# Fitting a nanobody to an Actinosynnema anti-sigma-factor antagonist

The site on this Actinosynnema anti-sigma-factor antagonist poses a mixed chemical problem. Its helical surface sets leucine and alanine beside positively charged arginine, so a binder must cover nonpolar patches without stranding a buried charge. All structures and effects described here are computed, not measured by experiment.

Target sequence: MSDSVELSATTSQPDSVLVRVVGELDIATAPTFRDYARDRLPPSGGRMVLDLGGVGLLPASGINALLELRAACEARGARLELLAGCPVLRPLALTGLHRFFTITPLSSEAS

Starting nanobody: QVQLVESGGGLVQAGGSLRLSCAASGFTISNYFMHWYRQAPGKEREWVAAIDDDGDETHYADSVKGRFTISRDNAKNTVYLQMNSLKPEDTAVYYCNVVDVEDYSGADDYWGQGTQVTVSS

The predicted pose of the binder on its target:
């Protein structure tokens, strides 16, 4: 089984954390991503930005990981923002969940 | 003028059925995801169902799975919600909504006026 997800994090200013995700967020990789981001939650009043521009597949397991992170940020008092292209937007929109996240759309790969 | 008009609501006894329609004008629904939402008095708006642009994929809230069916007729520029085995908990104003995933602006504010569904026990 190949686990093809790359994760990195950058802290800017004391209260902002950017987590970059490249690959697929399926059942094999979503728990790793969730735990990685959860370990790096900003303090109360801070912001976590998930750069999902490199995510090529977001099945139910990946959506669940995002929902868990949303709940974790809420519990911490931190804000969660998603940078997302179509491969992430499409499955979120199909389930109505796009409305529960702050999403900054990224350029479509098809253009 | 872009417009979504919901219809087909009404008063029905528990266990009954209704079919809601959402007719679009001023644009063509064939390239858009279409959703149904509902809002009961004093509650937050609740997502109910979604259908992708060509109808291949449908999704439902757990509270309505097996009872509601979303469908679309792109030739008639209309989306439907078939509601069976209705419960008093389904009482709400039902809205349809459009999402353009390929040109997403971050604000999908295209809503219909809504149609009232009231289910009496």
């Amino acid at each position: 089984m190949s686990d093809s997800v790359e994760l990195s994090a950058t802290t800017s200013q004391p209260d902002s954390v950017l987590v970059r995700v490249v690959g697929e967020l399926d059942i094999a990789t979503a728990p790793t991503f969730r735990d990685y981001a959860r370990d790096r939650l900003p303090p109360s009043g801070g912001r976590m930005v998930l750069d999902l521009g490199g995510v090529g597949l977001l099945p139910a397991s990946g959506i669940n990981a995002l929902l868990e992170l949303r709940a974790a940020c809420e519990a911490r008092g931190a804000r969660l923002e998603l940078l997302a292209g179509c491969p992430v937007l499409r499955p979120l929109a199909l389930t109505g969940l796009h409305r529960f996240f702050t999403i900054t759309p990224l350029s479509s790969e098809a253009s | 003028q872009v417009q979504l008009v919901e219809s087909g609501g009404g008063l029905v006894q528990a266990g009954g059925s209704l079919r809601l329609s959402c007719a679009a004008s001023g644009f063509t629904i064939s390239n858009y995801f279409m959703h149904w939402y509902r809002q009961a008095p004093g509650k937050e708006r609740e997502w109910v169902a979604a259908i992708d642009d060509d109808g291949d994929e449908t999704h439902y809230a757990d509270s309505v799975k097996g009872r509601f069916t979303i469908s679309r007729d792109n030739a008639k520029n209309t989306v439907y919600l078939q509601m069976n085995s209705l419960k008093p908990e389904d009482t709400a104003v039902y809205y349809c909504n459009v999402v353009d995933v390929e040109d997403y602006s971050g604000a999908d504010d295209y809503w219909g006026q809504g149609t009232q569904v009231t289910v009496s026990s």

Numbering is sequential along each chain, without an antibody scheme. Every substitution is in the binder, and each design is compared with the baseline, the best design so far, beginning with the starting nanobody.

## Design 1

Provided D52→Y/H59→M/Y104→N is present, the binder's hold on the target is predicted to loosen greatly. In the baseline, CDR2 residues D52 and H59 respectively form a salt bridge with target R90 and rest on target L94. In CDR3, Y104 covers target L89, H98, I103 and P105. Losing both the charge and that broad ring may explain why no reliable pose emerges.

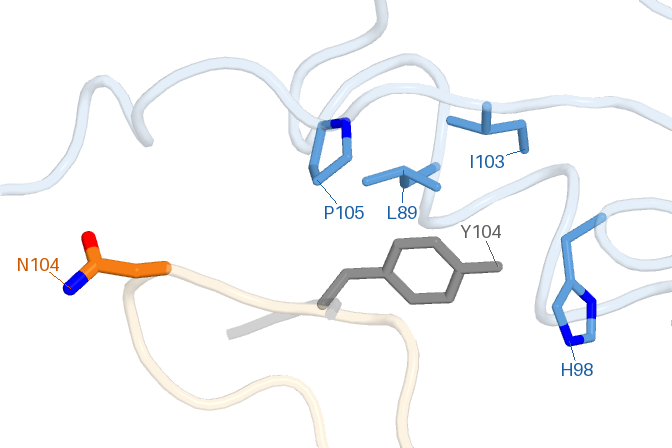
Y104→N overlaid on the baseline pose near target L89, H98, I103 and P105, with the old side chain gray, the new one orange and target residues blue. Throughout, dashed lines are the polar contacts of just the one model drawn; the text counts only contacts that most of the models share.

## Design 2

Incorporating F33→D/I51→L/Y104→R is expected to reduce affinity sharply. The CDR1 ring of F33 lies against target R90, A93 and L94, while binder I51 has no consistent contact. Two aromatic side chains become charged, but without a dependable pose the responsibility cannot be divided.

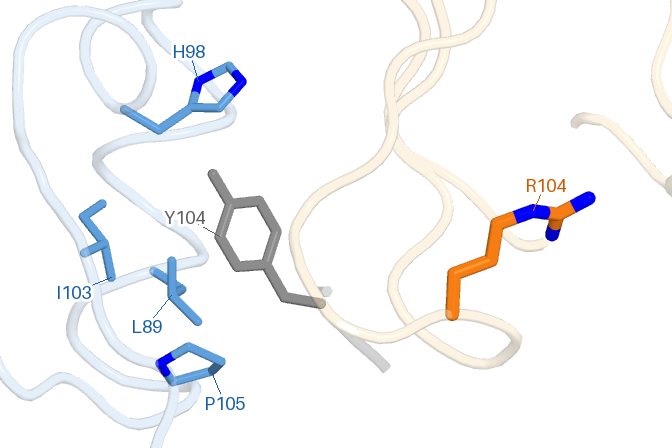
Y104→R overlaid on the baseline pose near target L89, H98, I103 and P105.

## Design 3

Predicted affinity after H59→N/V101→A is essentially unchanged. Binder N59 only grazes target L94 and T95. In CDR3, A101 gives up valine's packing against target L89 and R90, and binder Y104 leaves target I103 and P105. These contacts appear dispensable here, and the baseline stays.

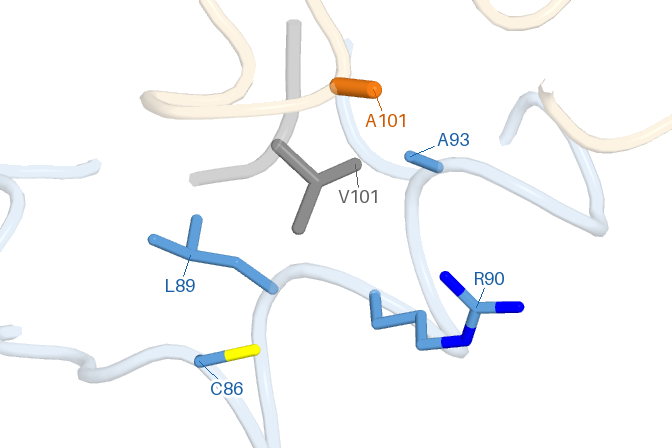
V101→A beside target C86, L89, R90 and A93.

## Design 4

The variant F33→D/V101→A is modelled as strongly destabilizing for binding. Both original side chains touch target R90, and together they cover target L89, A93 and L94. Shrinking both may remove too much nonpolar surface from this baseline, and no convincing pose results.

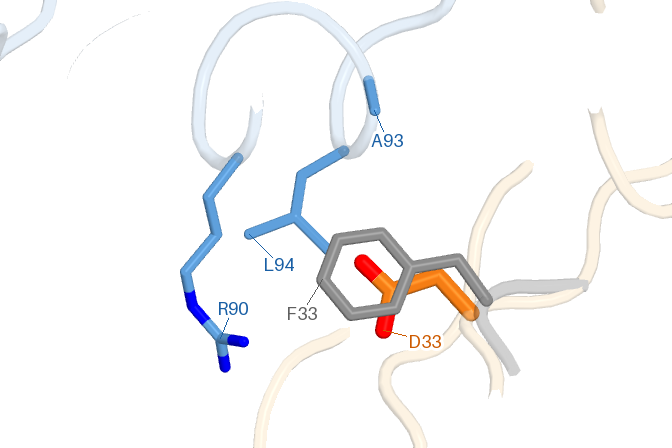
F33→D overlaid on the baseline pose near target R90, A93 and L94.

## Design 5

A50→V/Y104→D is expected to lower affinity markedly. Valine adds bulk in CDR2 where A50 already meets target L94, and aspartate puts a charge where tyrosine covers a largely nonpolar patch. Either could account for the uncertain pose.

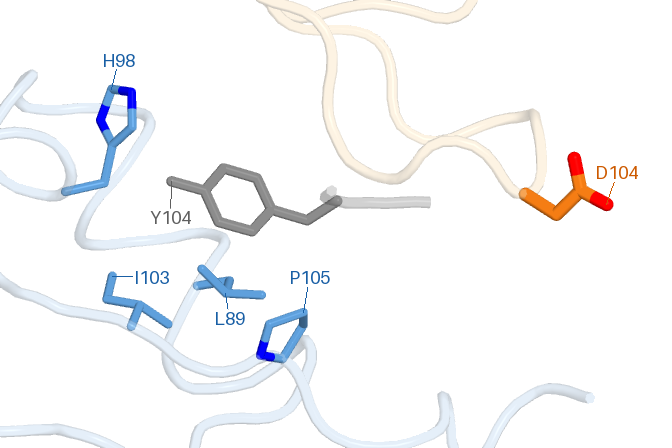
Y104→D overlaid on the baseline pose near target L89, H98, I103 and P105.

## Design 6

With F33→M/H35→Q/Y104→L present, the predicted hold loosens greatly. In CDR1, H35 packs against target A93 and hydrogen-bonds to its backbone. The replacements broadly preserve polarity but remove the rings, and no trustworthy pose remains, suggesting that shape matters too.

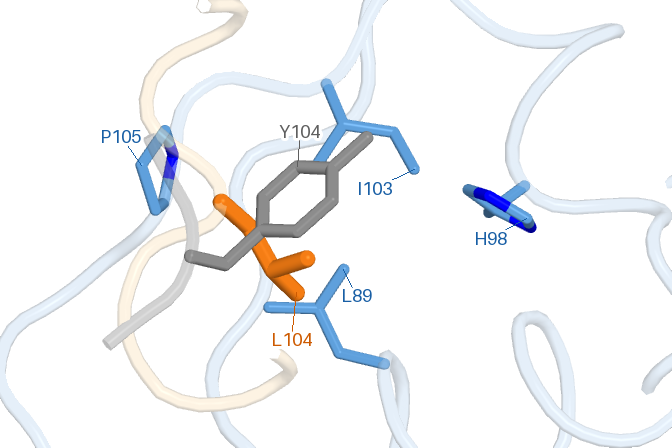
Y104→L overlaid on the baseline pose near target L89, H98, I103 and P105.

## Design 7

Incorporating N97→Q/V101→L is predicted to reduce affinity substantially. Binder N97, in CDR3, just brushes target R99, while V101 sits against target L89 and R90. Each side chain grows by one carbon, so crowding is possible, although the pose is too uncertain to show it.

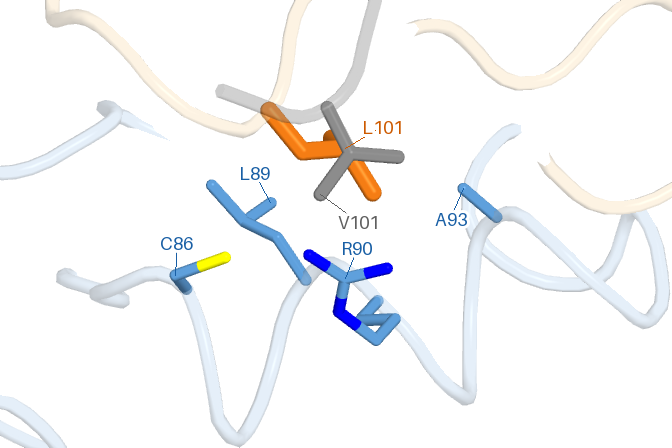
V101→L beside target C86, L89, R90 and A93.

## Design 8

Computed affinity after H35→T/V101→Q/Y104→I is reduced. Threonine may be too short to reach the backbone of target A93, glutamine brings a polar group toward target L89, and isoleucine lacks tyrosine's flat face. No reliable pose is available to separate these possibilities.

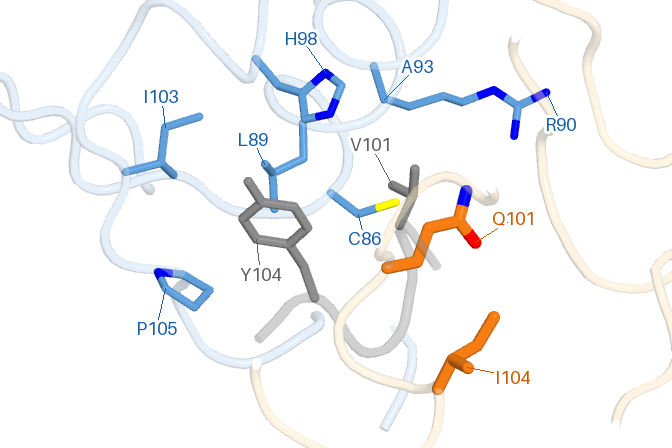
Y104→I and V101→Q overlaid on the baseline pose near target C86, L89, R90, A93, H98, I103 and P105.

## Design 9

The variant I51→G/H59→N/S105→G is modelled as stabilizing for binding. Binder N59 keeps histidine's packing against target L94 and adds a hydrogen bond to its backbone. Binder G51 now skims that leucine, and binder D53 gains a salt bridge with target R90. Position 105, in CDR3, has no steady contact before or after.

N59 lacks this hydrogen bond in design 3, so the glycines may help by letting the loops settle differently. All three substitutions carry forward into the new baseline.

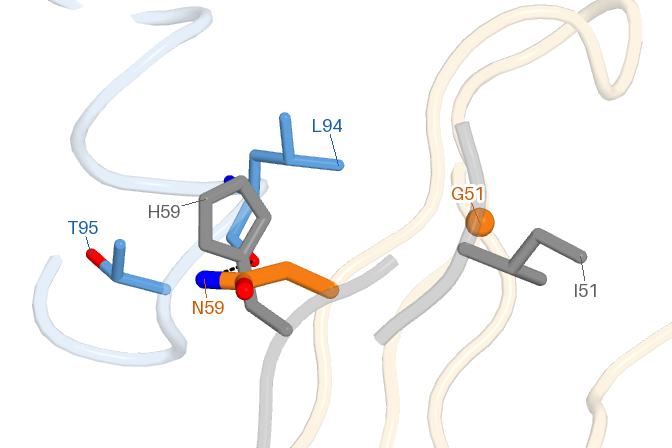
H59→N and I51→G beside target L94 and T95.

## Design 10

G51→K/N59→D/V101→M is expected to lower affinity severely. Aspartate lacks the amide with which N59 can donate a hydrogen bond to the backbone of target L94. Lysine and methionine also introduce longer chains near target L94 and R90, respectively. No credible pose is found.

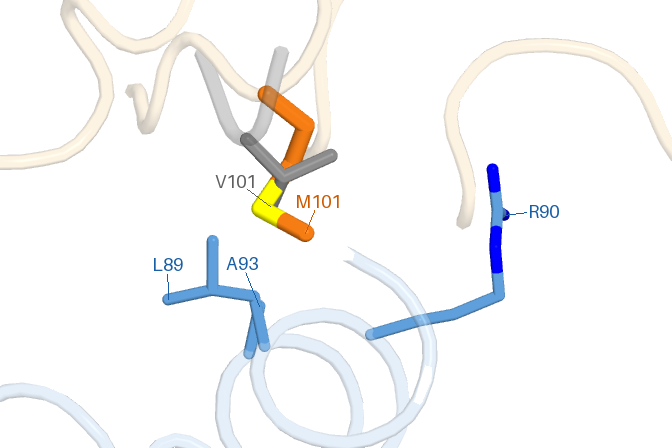
V101→M beside target L89, R90 and A93.

## Design 11

Provided V101→A/G106→S is present, the modelled hold loosens greatly and the pose becomes unreliable. Binder V101 rests on target R90, whereas G106 in CDR3 has no lasting contact. Because V101→A is tolerated in design 3, contacts alone do not explain this loss, though serine may restrict the loop.

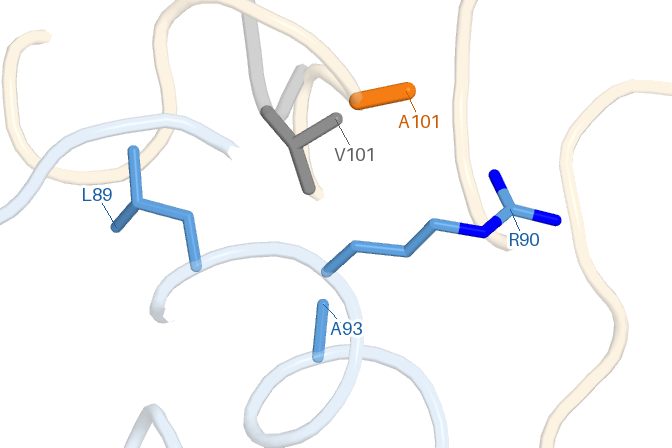
V101→A beside target L89, R90 and A93.

## Design 12

Incorporating F33→D/V101→A is predicted to boost affinity greatly. The pose shifts, and binder D33 forms a salt bridge with target R90 while still contacting L94. Binder D52 gives up its own bridge, and A101 lightly touches target C86 and R90. Binder H35 now packs against target A93 without the backbone hydrogen bond.

Binder Y104 leaves target H98 and lies across C86, L89, R90 and A93. The framework takes over target H98, with Y37 hydrogen-bonding to it and W47 packing against it.

The same pair fares badly in design 4, so its value depends on the substitutions inherited from design 9, which may permit the shift. Both changes join the baseline.

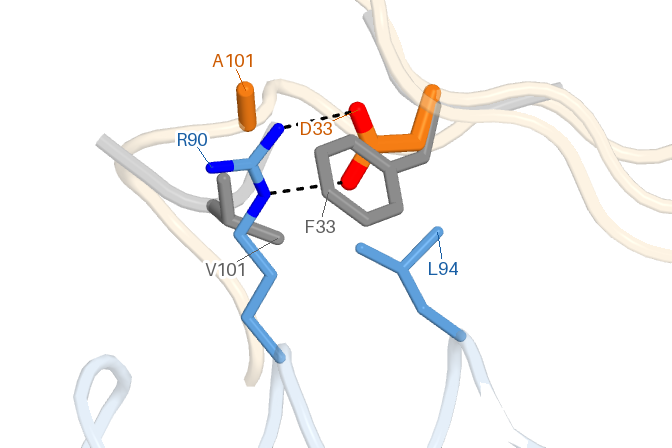
F33→D and V101→A near target R90 and L94, with the old binder overlaid on the new pose.

## Design 13

Predicted affinity after A101→P/G105→S/G106→S is reduced. Binder P101 packs against target R90, and H35 gains contact with target L94. Binder S105 hydrogen-bonds to the backbone of target L106, where glycine only skims nearby residues, while binder S106 stays clear. These added contacts do not explain the decline, which may reflect a stiffer CDR3.

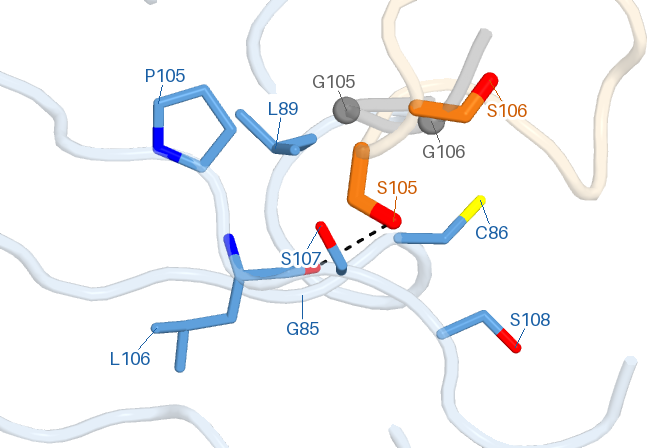
G105→S and G106→S near target C86, L89, P105, L106, S107 and S108.

## Design 14

The variant G51→I/Y104→L is modelled as strongly destabilizing for binding, with no dependable pose. Restoring isoleucine may undo the CDR2 arrangement around target L94, and leucine probably cannot span target C86, L89, R90 and A93 as tyrosine does.

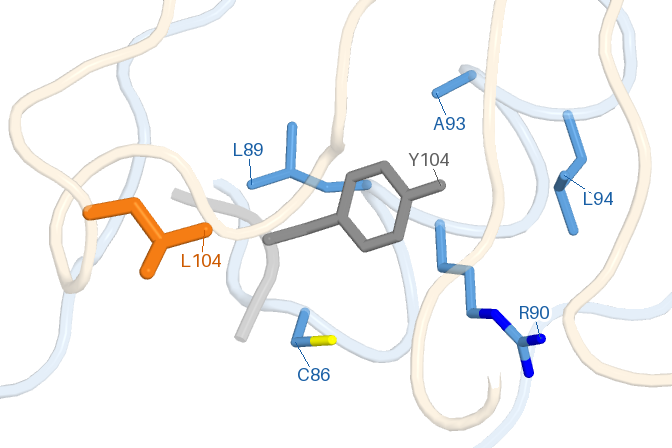
Y104→L overlaid on the baseline pose near target C86, L89, R90, A93 and L94.

## Design 15

H35→W/A101→L is expected to lower affinity sharply. Binder H35 already meets target A93, and A101 sits near target C86 and R90. Larger side chains may push the helix away, although the uncertain pose cannot confirm this.

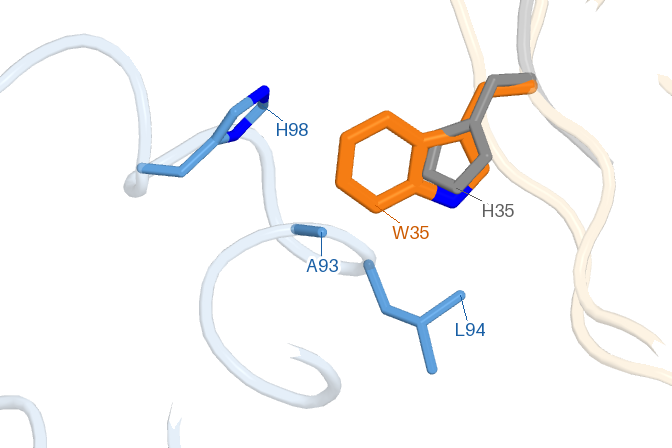
H35→W overlaid on the baseline pose near target A93, L94 and H98.

## Design 16

With A50→F/D103→N present, the predicted hold loosens greatly and no convincing pose forms. Binder D103, in CDR3, is only in slight contact with target C86 and S108. The likelier cause is therefore the ring replacing A50's methyl against target L94, consistent with design 5.

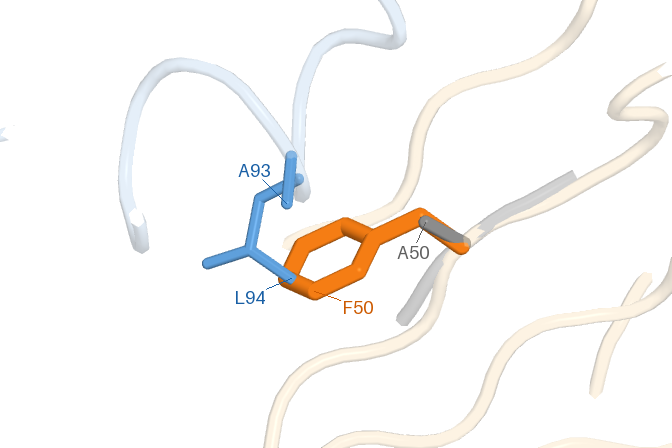
A50→F overlaid on the baseline pose near target A93 and L94.

## Design 17

Incorporating D52→Y/E102→F is predicted to reduce affinity substantially. Binder D52 now lies against target L94, and E102 in CDR3 grazes target C86. Exchanging both acids for rings adds bulk and removes negative charge facing an arginine-bearing site, either of which could explain the unreliable pose.

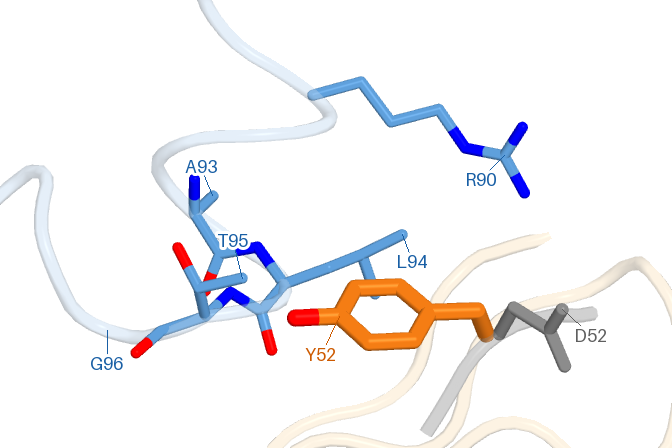
D52→Y overlaid on the baseline pose near target R90, A93, L94, T95 and G96.

## What the target wants from a binder

Design 12, carrying F33→D/I51→G/H59→N/V101→A/S105→G, is the best overall. It is predicted to bind far better than the starting nanobody, with moderate confidence in its interface.

Final sequence: QVQLVESGGGLVQAGGSLRLSCAASGFTISNYDMHWYRQAPGKEREWVAAGDDDGDETNYADSVKGRFTISRDNAKNTVYLQMNSLKPEDTAVYYCNVVDAEDYGGADDYWGQGTQVTVSS

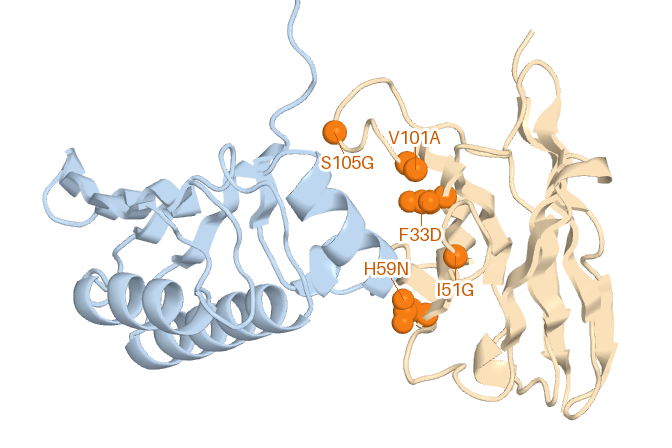
The final complex, with the target pale blue, the binder pale orange and side chains that differ from the start as orange spheres.

The predictions favor acidic partners for target R90, supplied by binder D33 and D53, although D33 succeeds only alongside A101 and the substitutions of design 9. Around target L94 they favor compact side chains: binder A50, G51 and D52, with N59 hydrogen-bonding to the target backbone. Binder H35 covers target A93, and framework Y37 and W47 engage target H98. In CDR3, the favored arrangement is a broad tyrosine at 104 across the helix, a small residue at 101 and glycines at 105 and 106.

The predictions disfavor added bulk at binder positions 35, 50, 51, 52 and 101, replacement of Y104 and loss of the CDR3 glycines. Each of these changes is tested only in combination with others, so its individual cost remains an inference.